# An antibody Fv against a ribosomal subunit interface protein

Target, a ribosomal subunit interface protein from the Parcubacteria group: MKIDIFAKNLELTNPIGVFIDNKIGGLAKLFRSDEIIKVKVEIARTTKHHRNGDVYHAEGNLNIDGKLVRAEADDSDIRIAITKVKDALQVEIKKFKEKKKDRARQSKE

Starting antibody Fv: VH: EVQLQQSGPELVKPGASVKISCKASGYTFTFGDMNWVKQSHGKNLEWIGLIYPDNGETRYNQKFKGKATLTVDKSSRTAYMELLSLTSEDSAVYYCARELRWAPRMDVWGAGTTVTVSS VL: DIQMTQTTSSLSASLGDRVTISCRASQDVHGWLHWYQQKPDGTVNLLIFYASRLQSGVPSRFSGSGSGTDYSLTISNLEQEDIATYFCQQDFSTPETFGGGTKLEIK

Backbone model:
């Protein structure tokens, strides 16, 4: 899986990059080894004026060889925001795969 | 200083094979996926495929399956492409181009290797 | 395969001009569109990625725009070093494909 990471108003540190690799990159196991899977991950600090500290935004745009799946989440903890995105992407991937299986069965005549 | 150093020009006969190299420096080799691109007649660019240098996995353009074989040697930080059963249609300039971990775009290209197939 | 078309194969312009190079995809590439510059010596540089994002180290006189099937590269205030062939490329669907190129010459 190819992971393109964009950071706005925060530093992309090695620990955050590795965390994204583990969480979002772990979704690669849901696909065949011959598929090219790309994801654009955007992480941002959304405000500097929040009374209770920072709010972080995470977004994932998954491209499954021309099929798009998108998710986003906010949290006061960037790692929780990233995990919410991973969970939402996983749900959408499973829906996509179930639709593909249904069409394959229906195309049998 | 990131560099991709490609091997020199090749003049080969039809039916032979050729193996060209792309040596990487200035970045962590296993964090950069290596693409190969063919340029015919100084114009048409075609993506051949890519190799993941960490585990050696490959992805090919269907057009080049059976024509091109991509490999890496991590210890020498070198990517290789072997072209099989050469014909005049394989005469071209071949580029390697890397994509970095977390920034997967072809941001650094080699200078190209000219392959000329002649009888 | 997604075909990328650059209908203008060559273009002549004067120093200081604003030049626009067009690229059309045979189907929606959703902004997964990149621009490369190939100098006369063969050197290839990435200019723009994801339609409009400027690559680090690339002069701000280069900009990209577009969506869906239609994309453009704009060079403002044309300079001598901009003599090159410009290629668009999509990586939305495999295989990645390139446009045929637009050769830019200075009058």
């Amino acid at each position: 899986m190819k992971i393109d990471i964009f950071a706005k108003n925060l530093e992309l540190t090695n620990p955050i990059g590795v965390f994204i690799d583990n969480k979002i990159g772990g979704l690669a196991k849901l696909f065949r080894s011959d598929e090219i899977i790309k994801v654009k991950v955007e992480i941002a600090r959304t405000t500097k004026h929040h009374r209770n500290g920072d709010v972080y935004h995470a977004e994932g745009n998954l491209n499954i060889d021309g099929k798009l799946v998108r998710a986003e989440a906010d949290d006061s903890d960037i790692r929780i925001a990233i995990t919410k995105v991973k969970d939402a992407l996983q749900v959408e991937i499973k829906k996509f795969k179930e639709k593909k299986k249904d069409r394959a069965r229906q195309s049998k005549e | 200083e990131v560099q991709l150093q490609q091997s020199g020009p090749e003049l080969v006969k039809p039916g032979a094979s050729v193996k060209i190299s792309c040596k990487a420096s200035g970045y962590t080799f296993t964090f950069g996926d290596m693409n190969w691109v063919k340029q015919s007649h100084g114009k048409n660019l075609e993506w051949i495929g890519l190799i993941y240098p960490d585990n050696g996995e490959t992805r090919y353009n269907q057009k080049f399956k059976g024509k091109a074989t991509l490999t890496v040697d991590k210890s020498s930080r070198t990517a290789y492409m072997e072209l099989l059963s050469l014909t005049s249609e394989d005469s071209a300039v071949y580029y390697c181009a890397r994509e970095l971990r977390w920034a997967p775009r072809m941001d650094v290209w080699g200078a190209g290797t000219t392959v000329t197939v002649s009888s | 395969d997604i075909q990328m078309t650059q209908t203008t194969s060559s273009l002549s312009a004067s120093l200081g001009d604003r030049v626009t190079i067009s690229c059309r995809a045979s189907q929606d590439v959703h902004g997964w569109l990149h621009w490369y510059q190939q100098k006369p010596d063969g050197t290839v540089n990435l200019l723009i990625f994801y339609a409009s994002r400027l690559q680090s180290g690339v002069p701000s006189r280069f900009s990209g725009s577009g969506s869906g099937t239609d994309y453009s590269l704009t060079i403002s205030n044309l300079e001598q070093e901009d003599i090159a062939t410009y290629f668009c490329q999509q990586d939305f669907s495999t295989p990645e494909t390139f446009g045929g190129g637009t050769k830019l010459e200075i009058k």

The site spanned the target's first strand (Lys2 to Phe6), neighbouring strands bearing Lys38, Lys40, Asn63 and Leu68, the Asp65–Gly66 turn, and a helix carrying Asp21. Antibody residues are labelled heavy or light and numbered sequentially along each chain; all others belong to the target. Every complex was modelled, so the outcomes are predictions rather than measurements.

## Light-chain loops and CDR-H2

The first trial changed light glycine 31, which had no lasting target contact, to lysine. The modelled interface deteriorated sharply, and the Fv could not be placed reliably. Contacts did not explain this, though the loop may have needed glycine's flexibility.

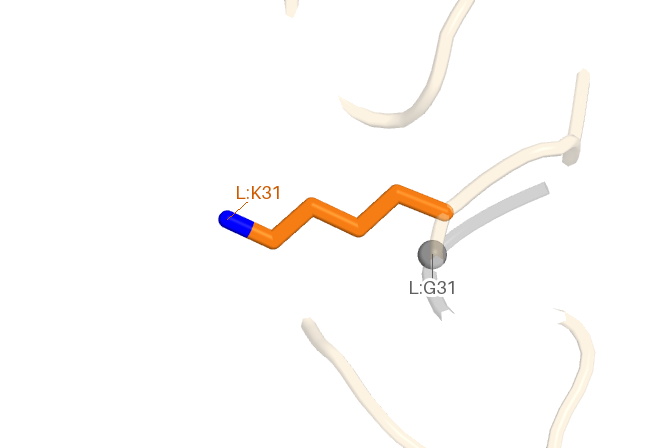
Light glycine 31 to lysine, with the old residue gray and the new one orange; target residues, blue in other close-ups, are too distant to appear. Each close-up shows one of several predicted models, with close polar atoms joined by dashes; the text goes by what most predictions agree on, which may be fewer bonds.

Light aspartate 91, which formed a salt bridge with Lys38, was changed to serine. This was predicted to be damaging. Serine kept only a backbone hydrogen bond to Lys38, and heavy Trp102 lost its hold on Ile3 and Ile5. New contacts from heavy Asp33 to Lys2 apparently did not make up for the missing charge pair.

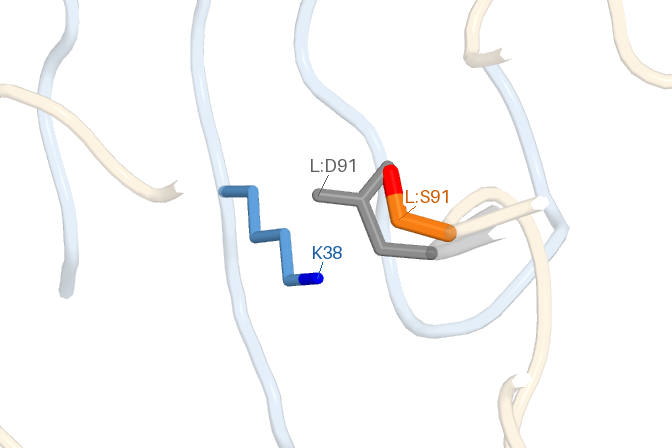
Light aspartate 91 to serine, with target Lys38.

Heavy tyrosine 52, which grazed Lys2, was mutated to serine. The modelled interface improved, and this became the working design. Serine made no steady contact, but salt bridges formed from heavy Asp33 to Lys2 and from heavy Glu99 to Lys38, while heavy Trp102 let go of Ile3 and Ile5. Removing the ring may have given Lys2 room to settle among acidic side chains.

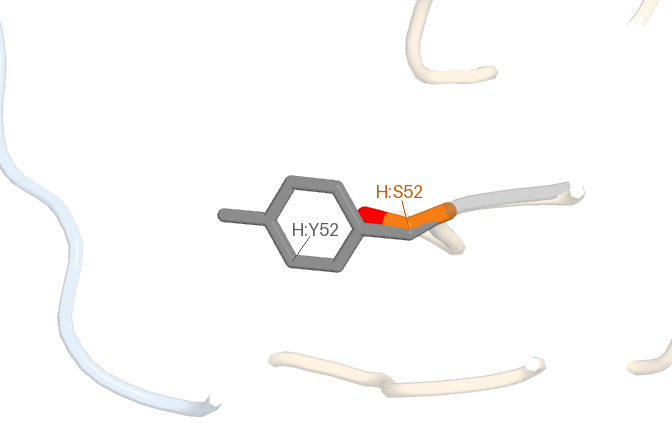
Heavy tyrosine 52 to serine, with the old binder laid onto the new pose and no target residue near enough to draw.

## CDR-L3 at the Asp65–Gly66 turn

Light serine 93, in slight contact with Asp65 and Gly66, became tyrosine. The mutation was predicted to be severely damaging and left no credible binding arrangement. The turn probably offered too little room for a large ring.

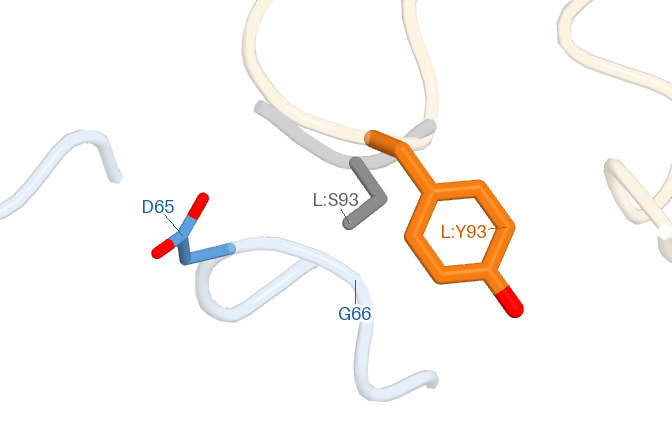
Light serine 93 to tyrosine, with target Asp65 and Gly66.

Light phenylalanine 92 was changed to histidine. Phenylalanine had rested against Asn63, Gly66 and Leu68, with its backbone hydrogen-bonded to the first two. The modelled interface deteriorated greatly, and the Fv's position became uncertain. A polar ring may have been a poor partner for Leu68.

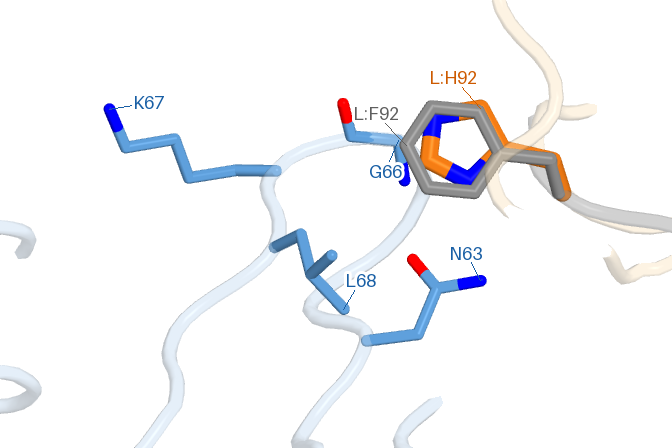
Light phenylalanine 92 to histidine, laid onto the earlier design's pose, with target Asn63, Gly66, Lys67 and Leu68.

## The face of the target's strands

Heavy arginine 105, salt-bridged to Asp4, was replaced by tyrosine. The predicted damage was large. Tyrosine only brushed Asp4, and a neutral ring presumably could not replace the charge pairing.

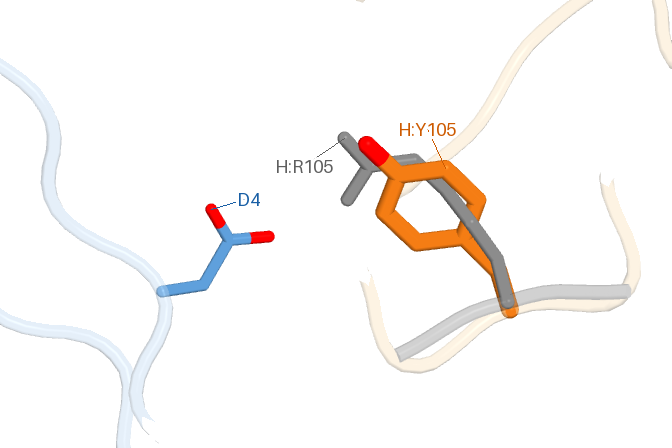
Heavy arginine 105 to tyrosine, with target Asp4.

The next trial took light arginine 53, which lay against Phe6, to lysine. Although the charge was preserved, the modelled interface deteriorated badly, with no dependable placement. Arginine's flat guanidinium group can stack on aromatic rings, which lysine may have failed to imitate.

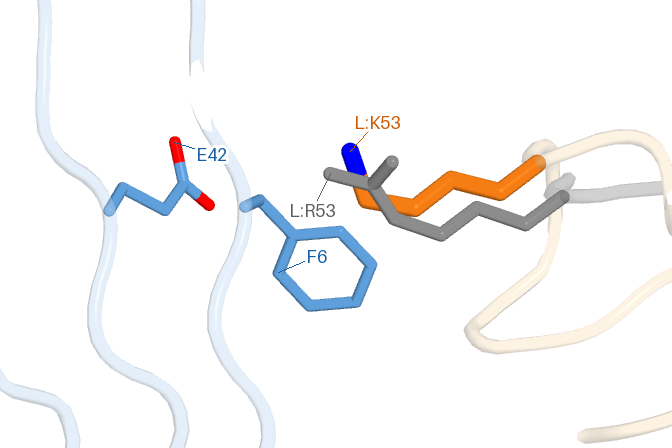
Light arginine 53 to lysine, with target Phe6 and Glu42.

Light tryptophan 32, which covered Lys38, Lys40 and Asn63, was mutated to leucine. This was predicted to be highly damaging, and no trustworthy complex emerged. Leucine probably lacked the broad aromatic face needed to span these long side chains.

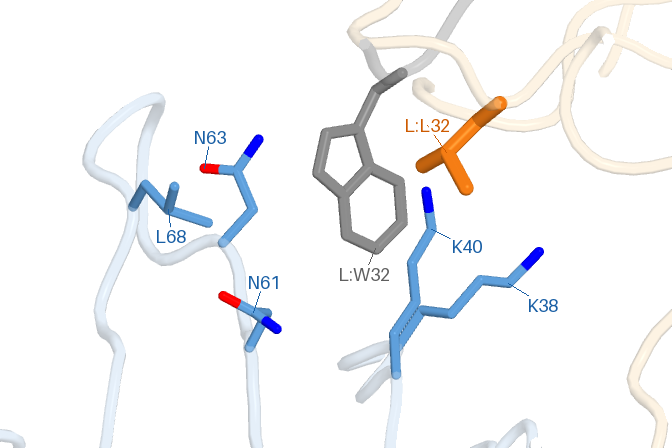
Light tryptophan 32 to leucine, with target Lys38, Lys40, Asn61, Asn63 and Leu68.

## Light-chain contacts with Leu68 and Phe6

Light phenylalanine 92, still seated against Asn63, Gly66 and Leu68, was changed to arginine. The modelled interface deteriorated steeply, leaving the docking unresolved. Together with histidine, this suggested that the patch disfavoured polar or charged side chains.

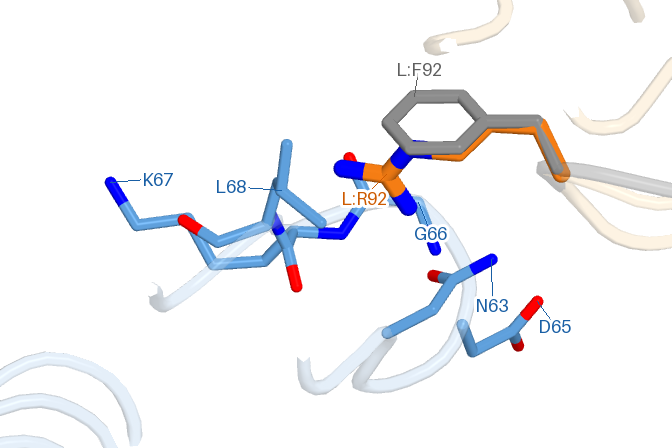
Light phenylalanine 92 to arginine, laid onto the earlier design's pose, with target Asn63, Asp65, Gly66, Lys67 and Leu68.

Light phenylalanine 49, a framework residue touching Phe6, became methionine. The mutation was predicted to be advantageous and joined the working design. Methionine scarcely reached Phe6, and light Trp32 lost contact with Lys40, but heavy Trp102 gained a hydrogen bond to Asp21 and heavy Pro104 met Ile3. The benefit may have come indirectly, from a small shift in how the Fv sat.

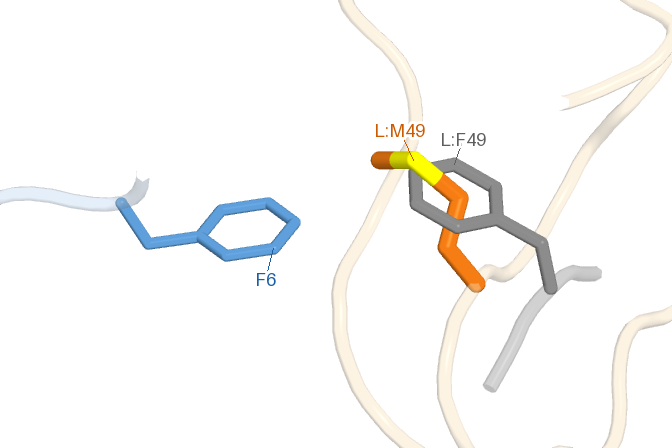
Light phenylalanine 49 to methionine, with target Phe6.

## Heavy-chain loops and the adjoining CDR-L3

Heavy proline 104, nestled against Lys2, Ile3 and Asp4, was mutated to isoleucine. The modelled interface deteriorated. Isoleucine kept Lys2 and Asp4 and added a backbone hydrogen bond to the latter, but it lost Ile3, and the bond from heavy Trp102 to Asp21 disappeared. Proline's rigidity probably helped shape the loop.

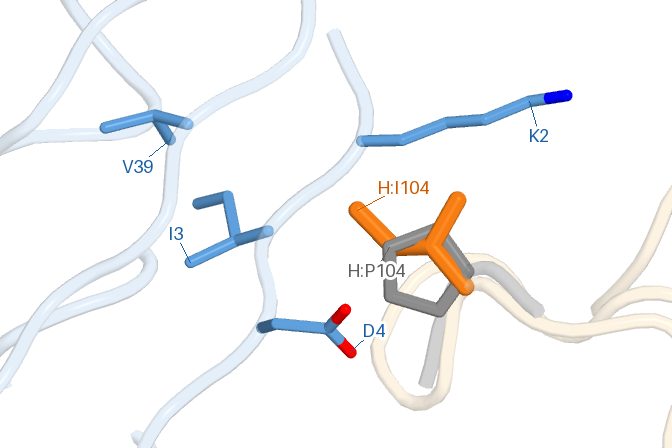
Heavy proline 104 to isoleucine, with target Lys2, Ile3, Asp4 and Val39.

Heavy serine 52, which had no persistent contact, was changed back to tyrosine. This was predicted to be damaging. The ring again skimmed Lys2, while heavy Asp33 lost its salt bridge to that lysine and heavy Arg101 its backbone bond to Ile3. Gains by CDR-H3 at Ile5 and Asp21 did not compensate, supporting the idea that Lys2 needed space.

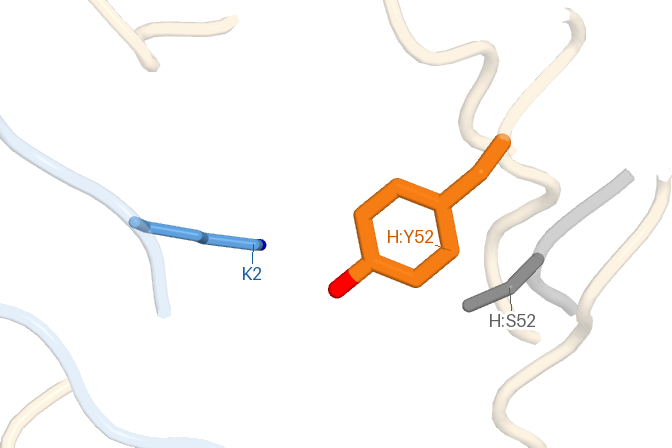
Heavy serine 52 to tyrosine, with target Lys2.

Light threonine 94 was replaced by isoleucine. Threonine had touched Ile36 and hydrogen-bonded to Asp65 through both backbone and side chain. The modelled interface deteriorated severely, and no convincing orientation was found. Isoleucine is similarly branched but has no hydroxyl, so the lost bond to Asp65 was a likely cause.

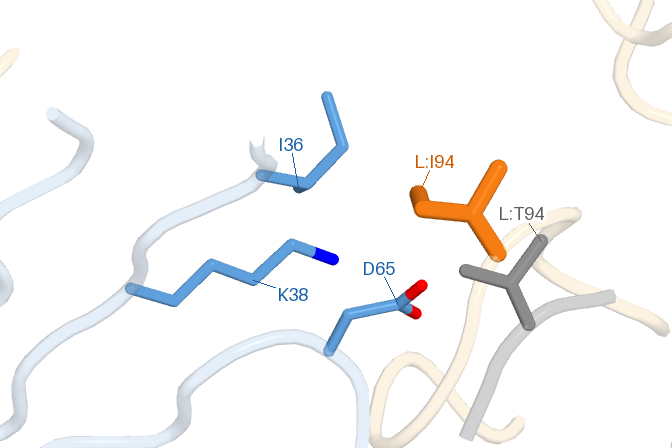
Light threonine 94 to isoleucine, with target Ile36, Lys38 and Asp65.

Heavy tryptophan 102, hydrogen-bonded to Asp21, was changed to methionine. The modelled interface improved, and the working design took up the mutation. Methionine lay against Ile3 and Asp21, heavy Arg101 gained a salt bridge to Asp21, and heavy Pro104 reached Lys38. A flexible, nonpolar chain may have fitted better between strand and helix, leaving the aspartate to a charged partner.

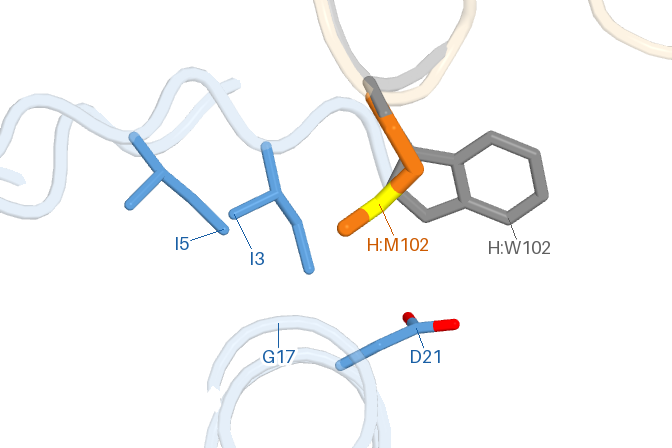
Heavy tryptophan 102 to methionine, with target Ile3, Ile5, Gly17 and Asp21.

## Light-chain aromatics on the sheet

Light tyrosine 50 was mutated to glutamate. Tyrosine had hydrogen-bonded to Asp4 and lain across Asp4, Phe6 and Lys40. The change was predicted to be strongly damaging. Glutamate formed a salt bridge with Lys40 but lost Phe6 and put negative charge beside Asp4. Repulsion and lost packing probably outweighed the new pair.

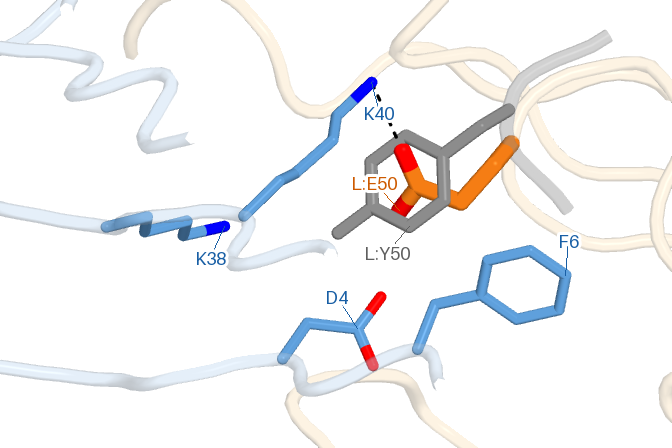
Light tyrosine 50 to glutamate, with target Asp4, Phe6, Lys38 and Lys40.

Light phenylalanine 92, in contact with Asn63, Gly66 and Leu68, was changed to leucine. This was predicted to be tolerated, with essentially no change, and the working design kept phenylalanine. Leucine preserved both backbone hydrogen bonds and the packing against Gly66 and Leu68. Set beside histidine and arginine, it suggested that hydrophobicity mattered more here than aromaticity.

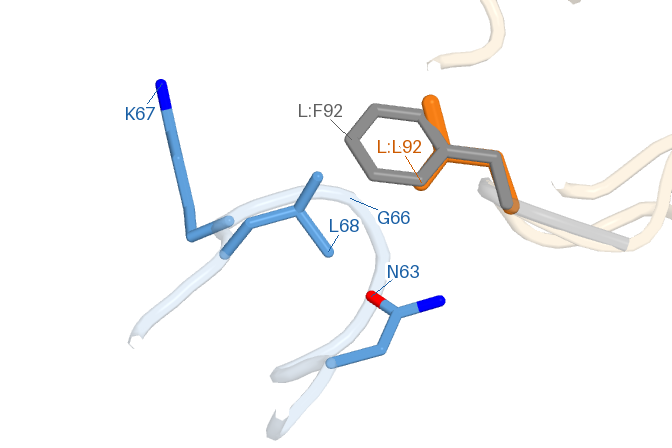
Light phenylalanine 92 to leucine, with target Asn63, Gly66, Lys67 and Leu68.

## The interface as a whole

The best design combined heavy tyrosine 52 to serine, light phenylalanine 49 to methionine and heavy tryptophan 102 to methionine. Its interface was modelled with confidence and was predicted to be far better than the starting one.

Final Fv: VH: EVQLQQSGPELVKPGASVKISCKASGYTFTFGDMNWVKQSHGKNLEWIGLISPDNGETRYNQKFKGKATLTVDKSSRTAYMELLSLTSEDSAVYYCARELRMAPRMDVWGAGTTVTVSS VL: DIQMTQTTSSLSASLGDRVTISCRASQDVHGWLHWYQQKPDGTVNLLIMYASRLQSGVPSRFSGSGSGTDYSLTISNLEQEDIATYFCQQDFSTPETFGGGTKLEIK

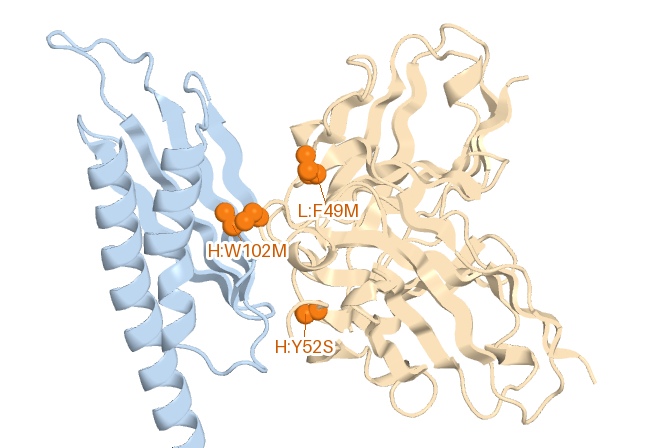
The final complex, with the target pale blue, the binder pale orange and the side chains that differ from the start as orange spheres.

The predictions favoured complementary charges across the site: heavy Asp33 and Glu99 at Lys2, heavy Arg105 at Asp4, heavy Arg101 at Asp21, and light Asp91 at Lys38. On the sheet they favoured the flat groups of light Trp32, Tyr50 and Arg53. Around the turn, they called for a hydrophobic side chain at light 92 and a hydroxyl at light 94. Elsewhere they preferred proline at heavy 104, a small residue at heavy 52, and methionine over an aromatic ring at heavy 102 and light 49. They disfavoured bulk at light 31 and 93, polar side chains against Leu68, and negative charge beside Asp4.